# Reshaping an antibody against a Rieske domain

A lone tryptophan sits in a loop of the target, a bacterial Rieske 2Fe-2S domain-containing protein, followed directly by a leucine and a histidine. The site around it mixes acidic side chains with nonpolar valines and prolines, and the binder facing it is an antibody Fv. All structures and binding outcomes described here are computed, and none has been measured.

Target sequence: MTEYKKVCPASEIPEGEAVRVEVDGVPVALVRTEGEIYACHDVCTHEEVPLSEGDIEGTTIECWLHGSCFDLLTGQPTSLPATEPVAIYPVKIDGDDVLVAVDDKKG

Starting antibody: VH: DVQLQESGPSLVKPSQTLSLTCSVTGDSIKRGVWSWIRKFPGNRLEYMGYVFYPDWIYYNPSLKSRISITRDTSKNQYYLDLNSVTTEDTATYYCANLKRDYWGQGTLVTVSA VL: DIVLTQSPATLSVTPGNSVSLSCRASQSILNVLHWYQQKSHESPRLLIKYASTLESGIPSRFRGRGRGTRFRLSINSVETEDFGMYFCQQRLHLPITFGGGTKLEIK

Predicted structure:
């Protein structure tokens, strides 16, 4: 059951940046990189700190606290210390609206 | 150019609440992880905690029953409240954003009867 | 909490000579160790992140190395501006913890 919710304007997500949004009580990091918008759970799986404050390089996001990287397509960690994936959420763009479905995990 | 500035009383009596303000200019606190760190006499540093969102806060377990960190985005300020202080809370208090290496200049707070 | 032990507590050096500072962790912190400098009446300043990565604007005479539990900060040809306190910091686990510091002073 995929229910997309409008979360923010796409224009509010600059290239190479992440913003934190909340969708039905779920913290979500929205990331624009290489022209695409991705959505992942905003809690790092190693320590409970915000991933949306991390650095973006290509399709990876690096935790600001300890430097674990996660693949934004799959949620899989690409470097230690994290060993568990983060959830990836489906994204739709409708005009300038970003829509996210948190009840239909991809990763 | 981003600046952080601590403000508040320099002297607090034991059992009272220590309250400090960090005023941020040149960047918005709506984003970022905003920390409090203190340096005791003898140069020991202690990470106290951070605020990210009103309901996303971290406190060092050693302080958890006494500490509150909050923010007011309309004033671009965040705050430290430390309850039931003792002389062992005498320290220089810094506000900081560690990702960006932003630090205030620090404010010495002395807890004395 | 992860304990960081710095040695020596004080290091006296003649400018132009080289020094090495030690930081030892109570358990493995991988490479998630940072070095800070703090001069009198100043705020801490980040020198080195992730054990060995020099922060932008920091002179190349500073070098970090180490992994696991043993870390060193080296300063080749100490300059008069280098005197002050040096702290290591780990961010692998919350709470973030600091070493007790090494004072670098003129001999």
């Amino acid at each position: 059951m995929t229910e997309y919710k409008k979360v923010c304007p796409a224009s509010e997500i600059p290239e190479g940046e992440a913003v934190r949004v909340e969708v039905d009580g779920v913290p979500v990091a929205l990331v624009r990189t290489e022209g695409e918008i991705y959505a992942c759970h905003d809690v790092c799986t190693h320590e409970e700190v915000p991933l949306s404050e991390g650095d973006i390089e290509g399709t990876t996001i690096e935790c600001w606290l300890h430097g674990s990287c996660f693949d934004l397509l799959t949620g899989q960690p690409t470097s230690l210390p994290a060993t568990e994936p983060v959830a990836i959420y489906p994204v739709k763009i409708d005009g300038d609206d970003v829509l996210v479905a948190v009840d239909d995990k991809k990763g | 150019d981003v600046q952080l500035q601590e403000s508040g009383p320099s002297l607090v009596k034991p059992s009272q609440t220590l309250s400090l303000t960090c005023s941020v200019t040149g960047d918005s606190i709506k984003r970022g992880v905003w920390s409090w760190i203190r340096k005791f006499p003898g140069n020991r540093l202690e990470y106290m905690g951070y605020v990210f969102y009103p309901d996303w806060i971290y406190y060092n377990p050693s302080l958890k029953s006494r500490i509150s960190i909050t923010r007011d985005t309309s004033k671009n300020q965040y705050y430290l409240d430390l309850n039931s202080v003792t002389t062992e809370d005498t320290a220089t208090y810094y506000c900081a954003n560690l990702k960006r290496d932003y630090w205030g200049q620090g404010t010495l707070v002395t807890v004395s009867a | 909490d992860i304990v960081l032990t710095q040695s020596p507590a004080t290091l006296s050096v003649t400018p132009g000579n080289s020094v090495s500072l030690s930081c030892r962790a109570s358990q493995s912190i991988l490479n998630v160790l940072h070095w800070y400098q703090q001069k009198s009446h100043e705020s801490p300043r980040l020198l080195i992140k992730y054990a060995s990565t020099l922060e932008s604007g920091i002179p190349s005479r500073f070098r970090g190395r180490g992994r696991g539990t043993r870390f060193r900060l080296s300063i080749n040809s100490v300059e008069t501006e280098d005197f002050g306190m040096y702290f290591c910091q780990q961010r692998l686990h919350l709470p973030i913890t600091f070493g007790g510091g090494t004072k670098l002073e003129i001999k």

Antibody residues carry H: for the heavy chain or L: for the light chain, while target residues have no prefix. Numbering is sequential along each chain and follows no antibody scheme. Each step makes its swaps in the parent, the best design so far.

1. Engineered into the starting design, H:D55G and L:L94F are predicted to loosen binding. H:D55, in CDR-H2, has no steady contact with the target, whereas L:L94, in CDR-L3, rests against L65 and hydrogen-bonds to E47 through its backbone. A phenyl ring may fit poorly there, but the variant cannot be placed reliably on the target, and the effects of the swaps cannot be separated. Neither is kept.

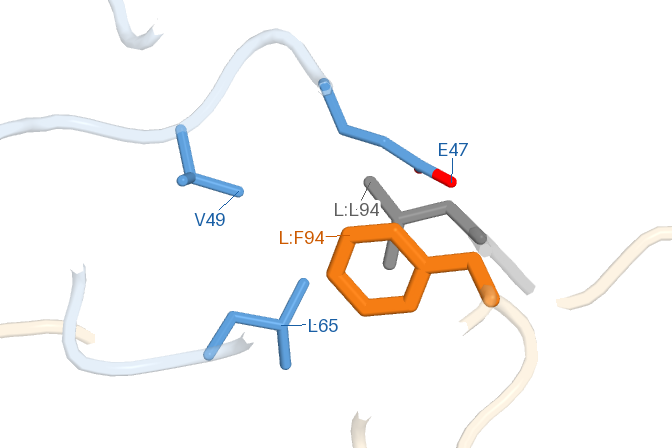
The L:L94F swap, with the old side chain in gray, the new one in orange, and target residues E47, V49 and L65 in blue. Here and below, any dashes link polar atoms that lie close in one sampled model; the text goes by what most predictions agree on, which may be fewer bonds.

2. With H:V33P and L:H93F, the modelled association seems to deteriorate. H:V33, in CDR-H1, nestles among P50, E53 and W64, and L:H93, in CDR-L3, hydrogen-bonds to E47. Proline could distort its loop, and a phenylalanine side chain cannot supply that hydrogen bond. Both explanations are tentative because the new pose is uncertain. The parent stands.

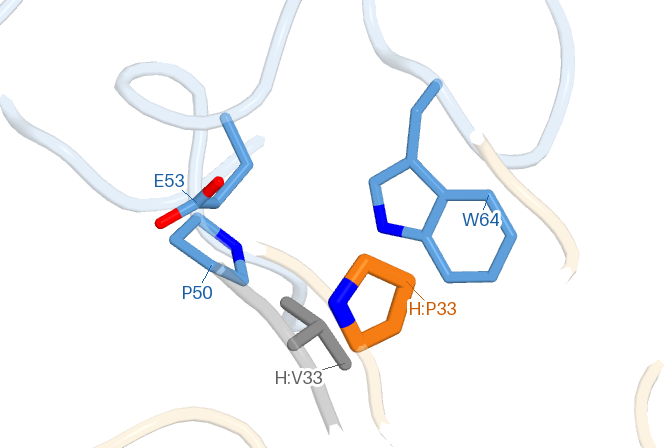
H:V33P beside target residues P50, E53 and W64.

3. The variant carrying L:L30F and L:H93R is expected to bind more avidly than the parent. In CDR-L1, leucine touches only P81, while phenylalanine reaches L80 as well. In CDR-L3, arginine turns the hydrogen bond with E47 into a salt bridge. Broader nonpolar contact and charge pairing may each contribute, and both swaps are carried forward.

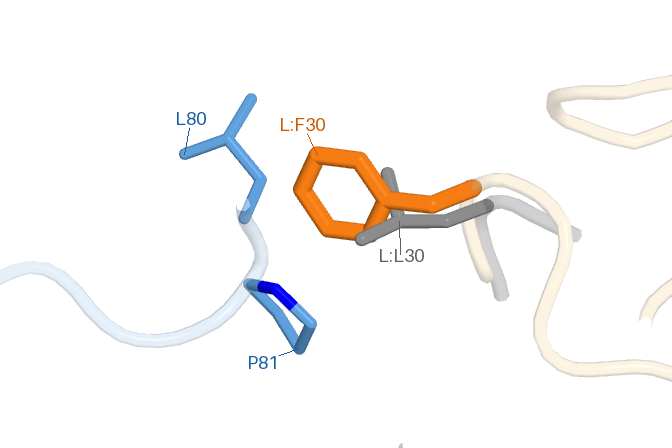
L:L30F beside target residues L80 and P81.

4. Introduced into this new parent, L:L94Y greatly loosens predicted binding. The leucine lies against E47 and L65 while its backbone bonds to E47; no dependable pose emerges for the tyrosine variant. Together with step 1, this suggests that the position has little room for an aromatic ring. Leucine stays.

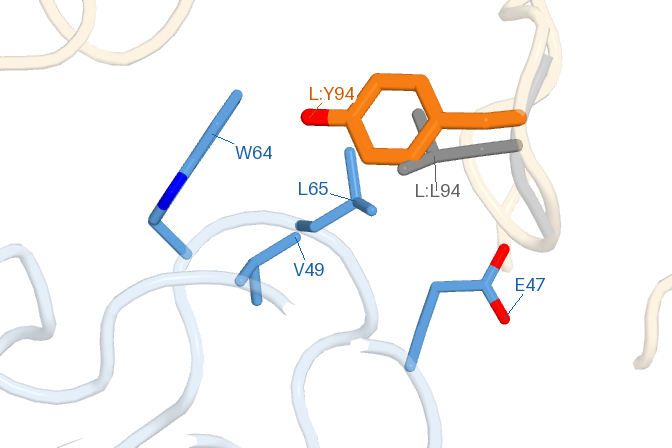
L:L94Y among target residues E47, V49, W64 and L65.

5. With L:F30R, the computed association deteriorates sharply. The phenylalanine covers L80 and P81, a nonpolar pair whose side chains offer no partner for a positive charge. That mismatch is a plausible cause, although the placement of the arginine variant is unresolved. The swap is dropped.

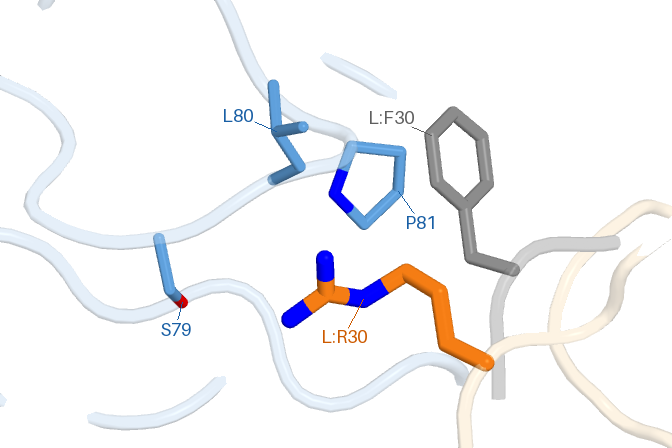
L:F30R near target residues S79, L80 and P81.

6. The variant with L:R93H and L:I96L is predicted to bind far less avidly than the parent. Restoring histidine removes the arginine that pairs with E47, and the second swap moves the branch point of a CDR-L3 side chain that meets L65. Lost charge, altered shape or both could be responsible, and there is no trustworthy pose to help decide. The parent is unchanged.

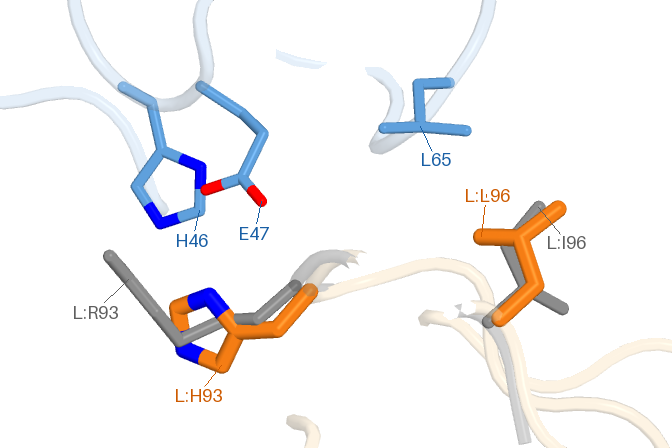
L:R93H and L:I96L with target residues H46, E47 and L65.

7. Built into the parent, H:W56Y is predicted to weaken binding severely. This CDR-H2 tryptophan spreads across V43, V49 and P50. The variant has no well-defined pose, but the smaller, hydroxyl-tipped ring of tyrosine probably covers that nonpolar patch less well than an indole does. Tryptophan is retained.

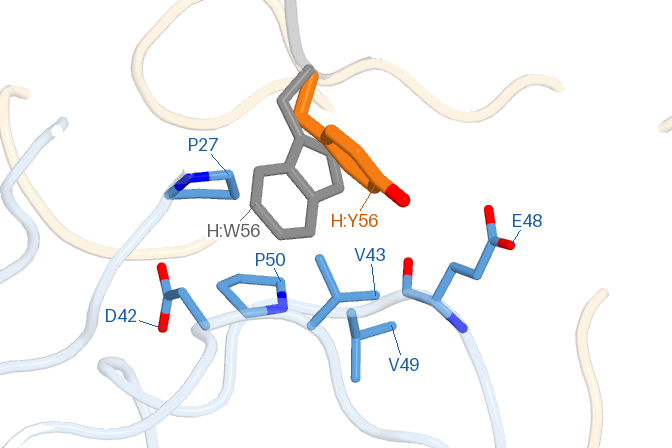
H:W56Y, with the variant laid onto the parent's pose, near target residues D42, V43, V49 and P50.

8. With H:Y50W and L:V32H, the modelled association seems to worsen greatly. H:Y50, in CDR-H2, leans on V49, and L:V32, in CDR-L1, leans on H66. Both replacements are larger and might crowd these contacts, but the complex is too uncertain to implicate either one. Both are discarded.

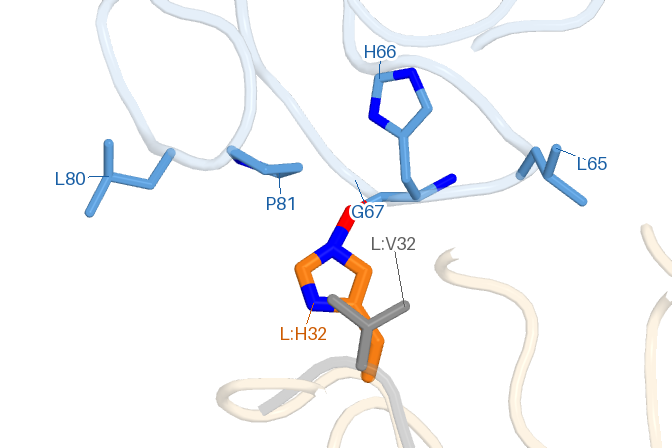
L:V32H near target residues L65, H66, G67, L80 and P81.

9. The H:F52Y variant is expected to bind less avidly than the parent. The ring, in CDR-H2, keeps its contacts with R20, P50 and E53, and the tyrosine adds hydrogen bonds to D42 and S52. The contacts alone therefore do not explain the decline. In general, a new hydrogen bond need not repay the cost of taking its partners out of water. Phenylalanine stays.

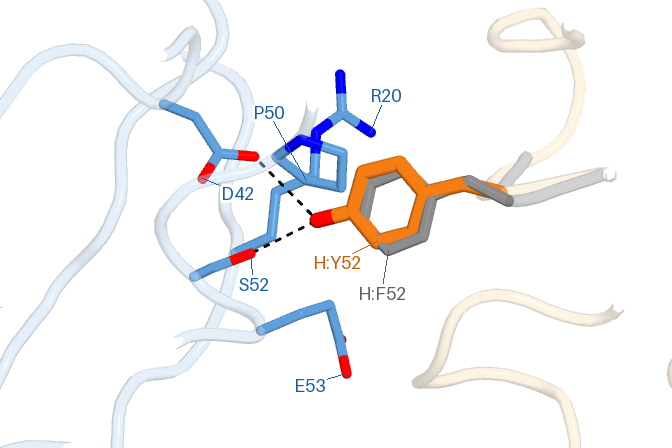
H:F52Y among target residues R20, D42, P50, S52 and E53.

10. Placed in the parent, H:Y50R causes a large loss of predicted binding. The tyrosine rests on V49, and the arginine variant settles into no reliable pose. A charged, flexible side chain is probably a poor substitute for a ring against valine. The parent keeps its tyrosine.

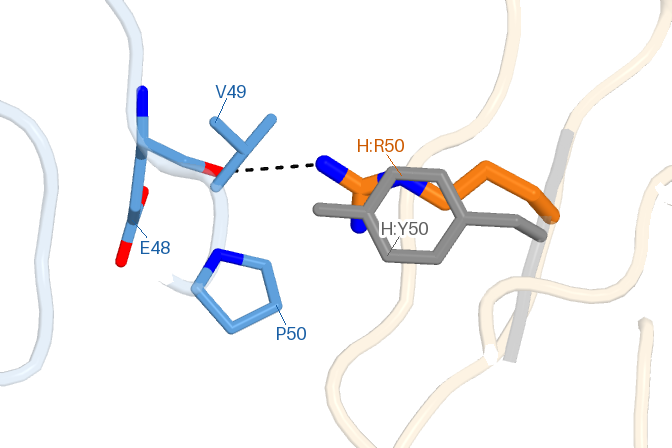
H:Y50R beside target residues E48, V49 and P50.

11. With H:Y53R and L:R93V, the computed association seems to deteriorate. In CDR-H2, the new arginine lies against R20 as the tyrosine did, but brings like charges together; H:W56 also gains contact with R20. In CDR-L3, valine only grazes E47, and the salt bridge is gone. Either change in charge could be costly, and neither swap is kept.

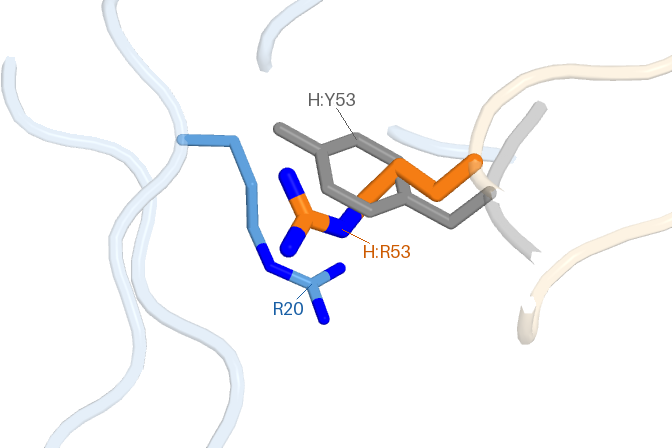
H:Y53R beside target residue R20.

12. The L:L92D variant is predicted to bind more avidly than the parent. In CDR-L3, leucine simply rests against H46 and P81, whereas aspartate hydrogen-bonds to H46 through both side chain and backbone. Nearby, L:R93 gains a hydrogen bond to the H46 backbone and L:V32 reaches P81, although H:K99, in CDR-H3, loses its packing against E53. H46 appears to prefer a polar partner here. The swap joins the parent.

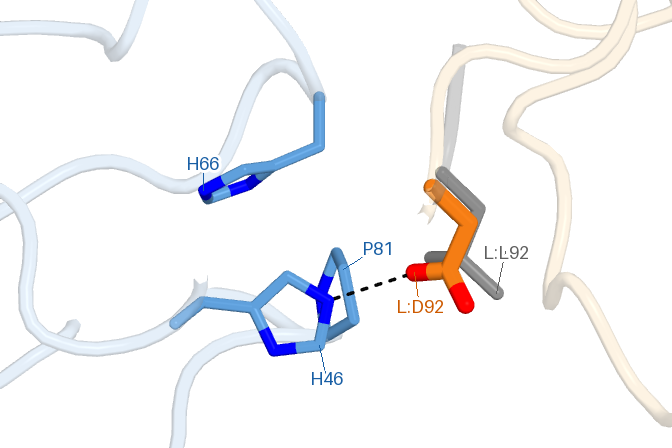
L:L92D with target residues H46, H66 and P81.

13. Engineered together, H:F52I and L:D92W loosen predicted binding by a wide margin. Isoleucine keeps P50 and E53 but no longer reaches R20, and tryptophan trades the hydrogen bonds to H46 for packing against H46 and P81. Elsewhere, H:Y53 parts from R20, H:W56 from D42 and L:V32 from P81, while H:Y50 gains W64. Step 12 suggests that losing the aspartate matters, but the isoleucine may share the blame. Both swaps are dropped.

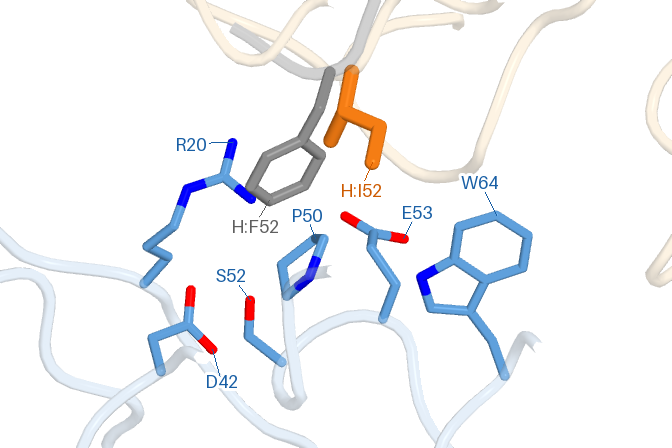
H:F52I near target residues R20, P50, E53 and W64.

14. With H:F52Y and H:Y53R, the modelled association seems to hold. The new tyrosine keeps P50 and E53, gives up R20 and hydrogen-bonds to S52. The arginine touches R20 despite their like charges. H:W56 loses contact with D42, and L:R93 loses its salt bridge to E47. These contacts do not readily explain an even result, and without a gain the parent stands.

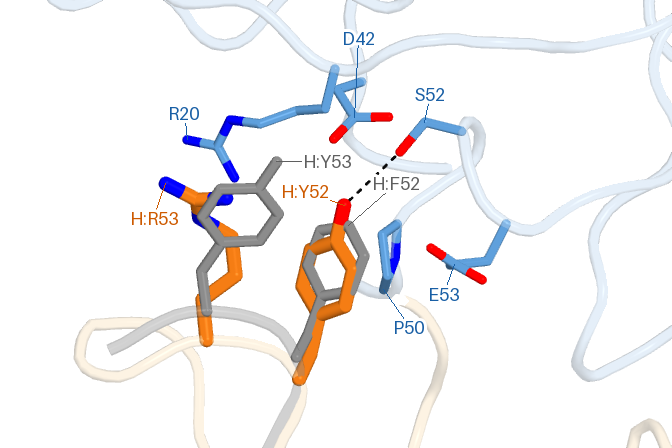
H:F52Y and H:Y53R with target residues R20, D42, P50, S52 and E53.

15. The variant with H:Y53R and L:Y50H is expected to bind more avidly than the parent. Arginine preserves the packing against R20, this time without a close approach of the charges. In CDR-L2, tyrosine lies against H66 and G67, whereas histidine only brushes E62, H66 and G67. The contacts offer no clear reason for the gain, and neither swap can be credited alone. Both are kept.

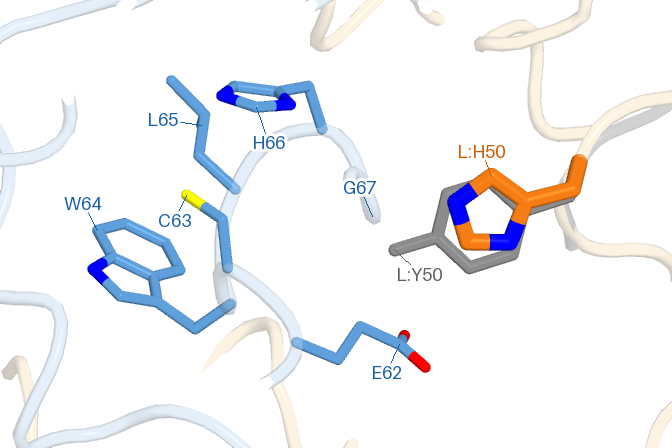
L:Y50H near target residues E62, W64, H66 and G67.

The design from step 15 is the best overall, carrying H:Y53R, L:L30F, L:Y50H, L:L92D and L:H93R. It is predicted to bind far better than the starting antibody, with moderate confidence in the modelled interface.

Final antibody: VH: DVQLQESGPSLVKPSQTLSLTCSVTGDSIKRGVWSWIRKFPGNRLEYMGYVFRPDWIYYNPSLKSRISITRDTSKNQYYLDLNSVTTEDTATYYCANLKRDYWGQGTLVTVSA VL: DIVLTQSPATLSVTPGNSVSLSCRASQSIFNVLHWYQQKSHESPRLLIKHASTLESGIPSRFRGRGRGTRFRLSINSVETEDFGMYFCQQRDRLPITFGGGTKLEIK

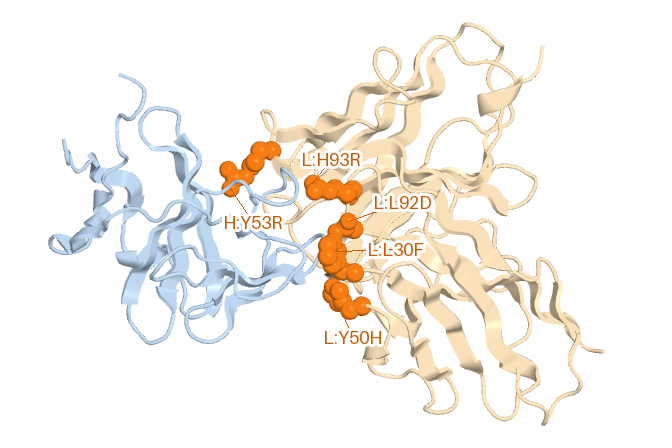
The final complex, with the target in pale blue, the antibody in pale orange, and side chains that differ from the start as orange spheres.

Against this target, the predictions favor well-fitted nonpolar side chains on the nonpolar patches. Single swaps support tryptophan at H:56 over V43, V49 and P50, tyrosine at H:50 against V49, phenylalanine at H:52 against P50 and E53, phenylalanine at L:30 over L80 and P81, and leucine at L:94 beside L65. H:V33, L:V32 and L:I96 add packing against W64, H66 and L65 respectively, though they are only ever changed alongside other residues.

At H46 and E47, the predictions favor polar partners from CDR-L3: aspartate at L:92 and, less certainly, arginine at L:93. H:G32 and H:K99 supply further polar contacts at E53 and D55 but remain untested, and H:R53 and L:H50 are favored only as a pair. The predictions argue against aromatic rings at L:94, arginine at L:30 or H:50, and a smaller ring at H:56. They also caution against adding a hydroxyl at H:52 merely because it can form more hydrogen bonds.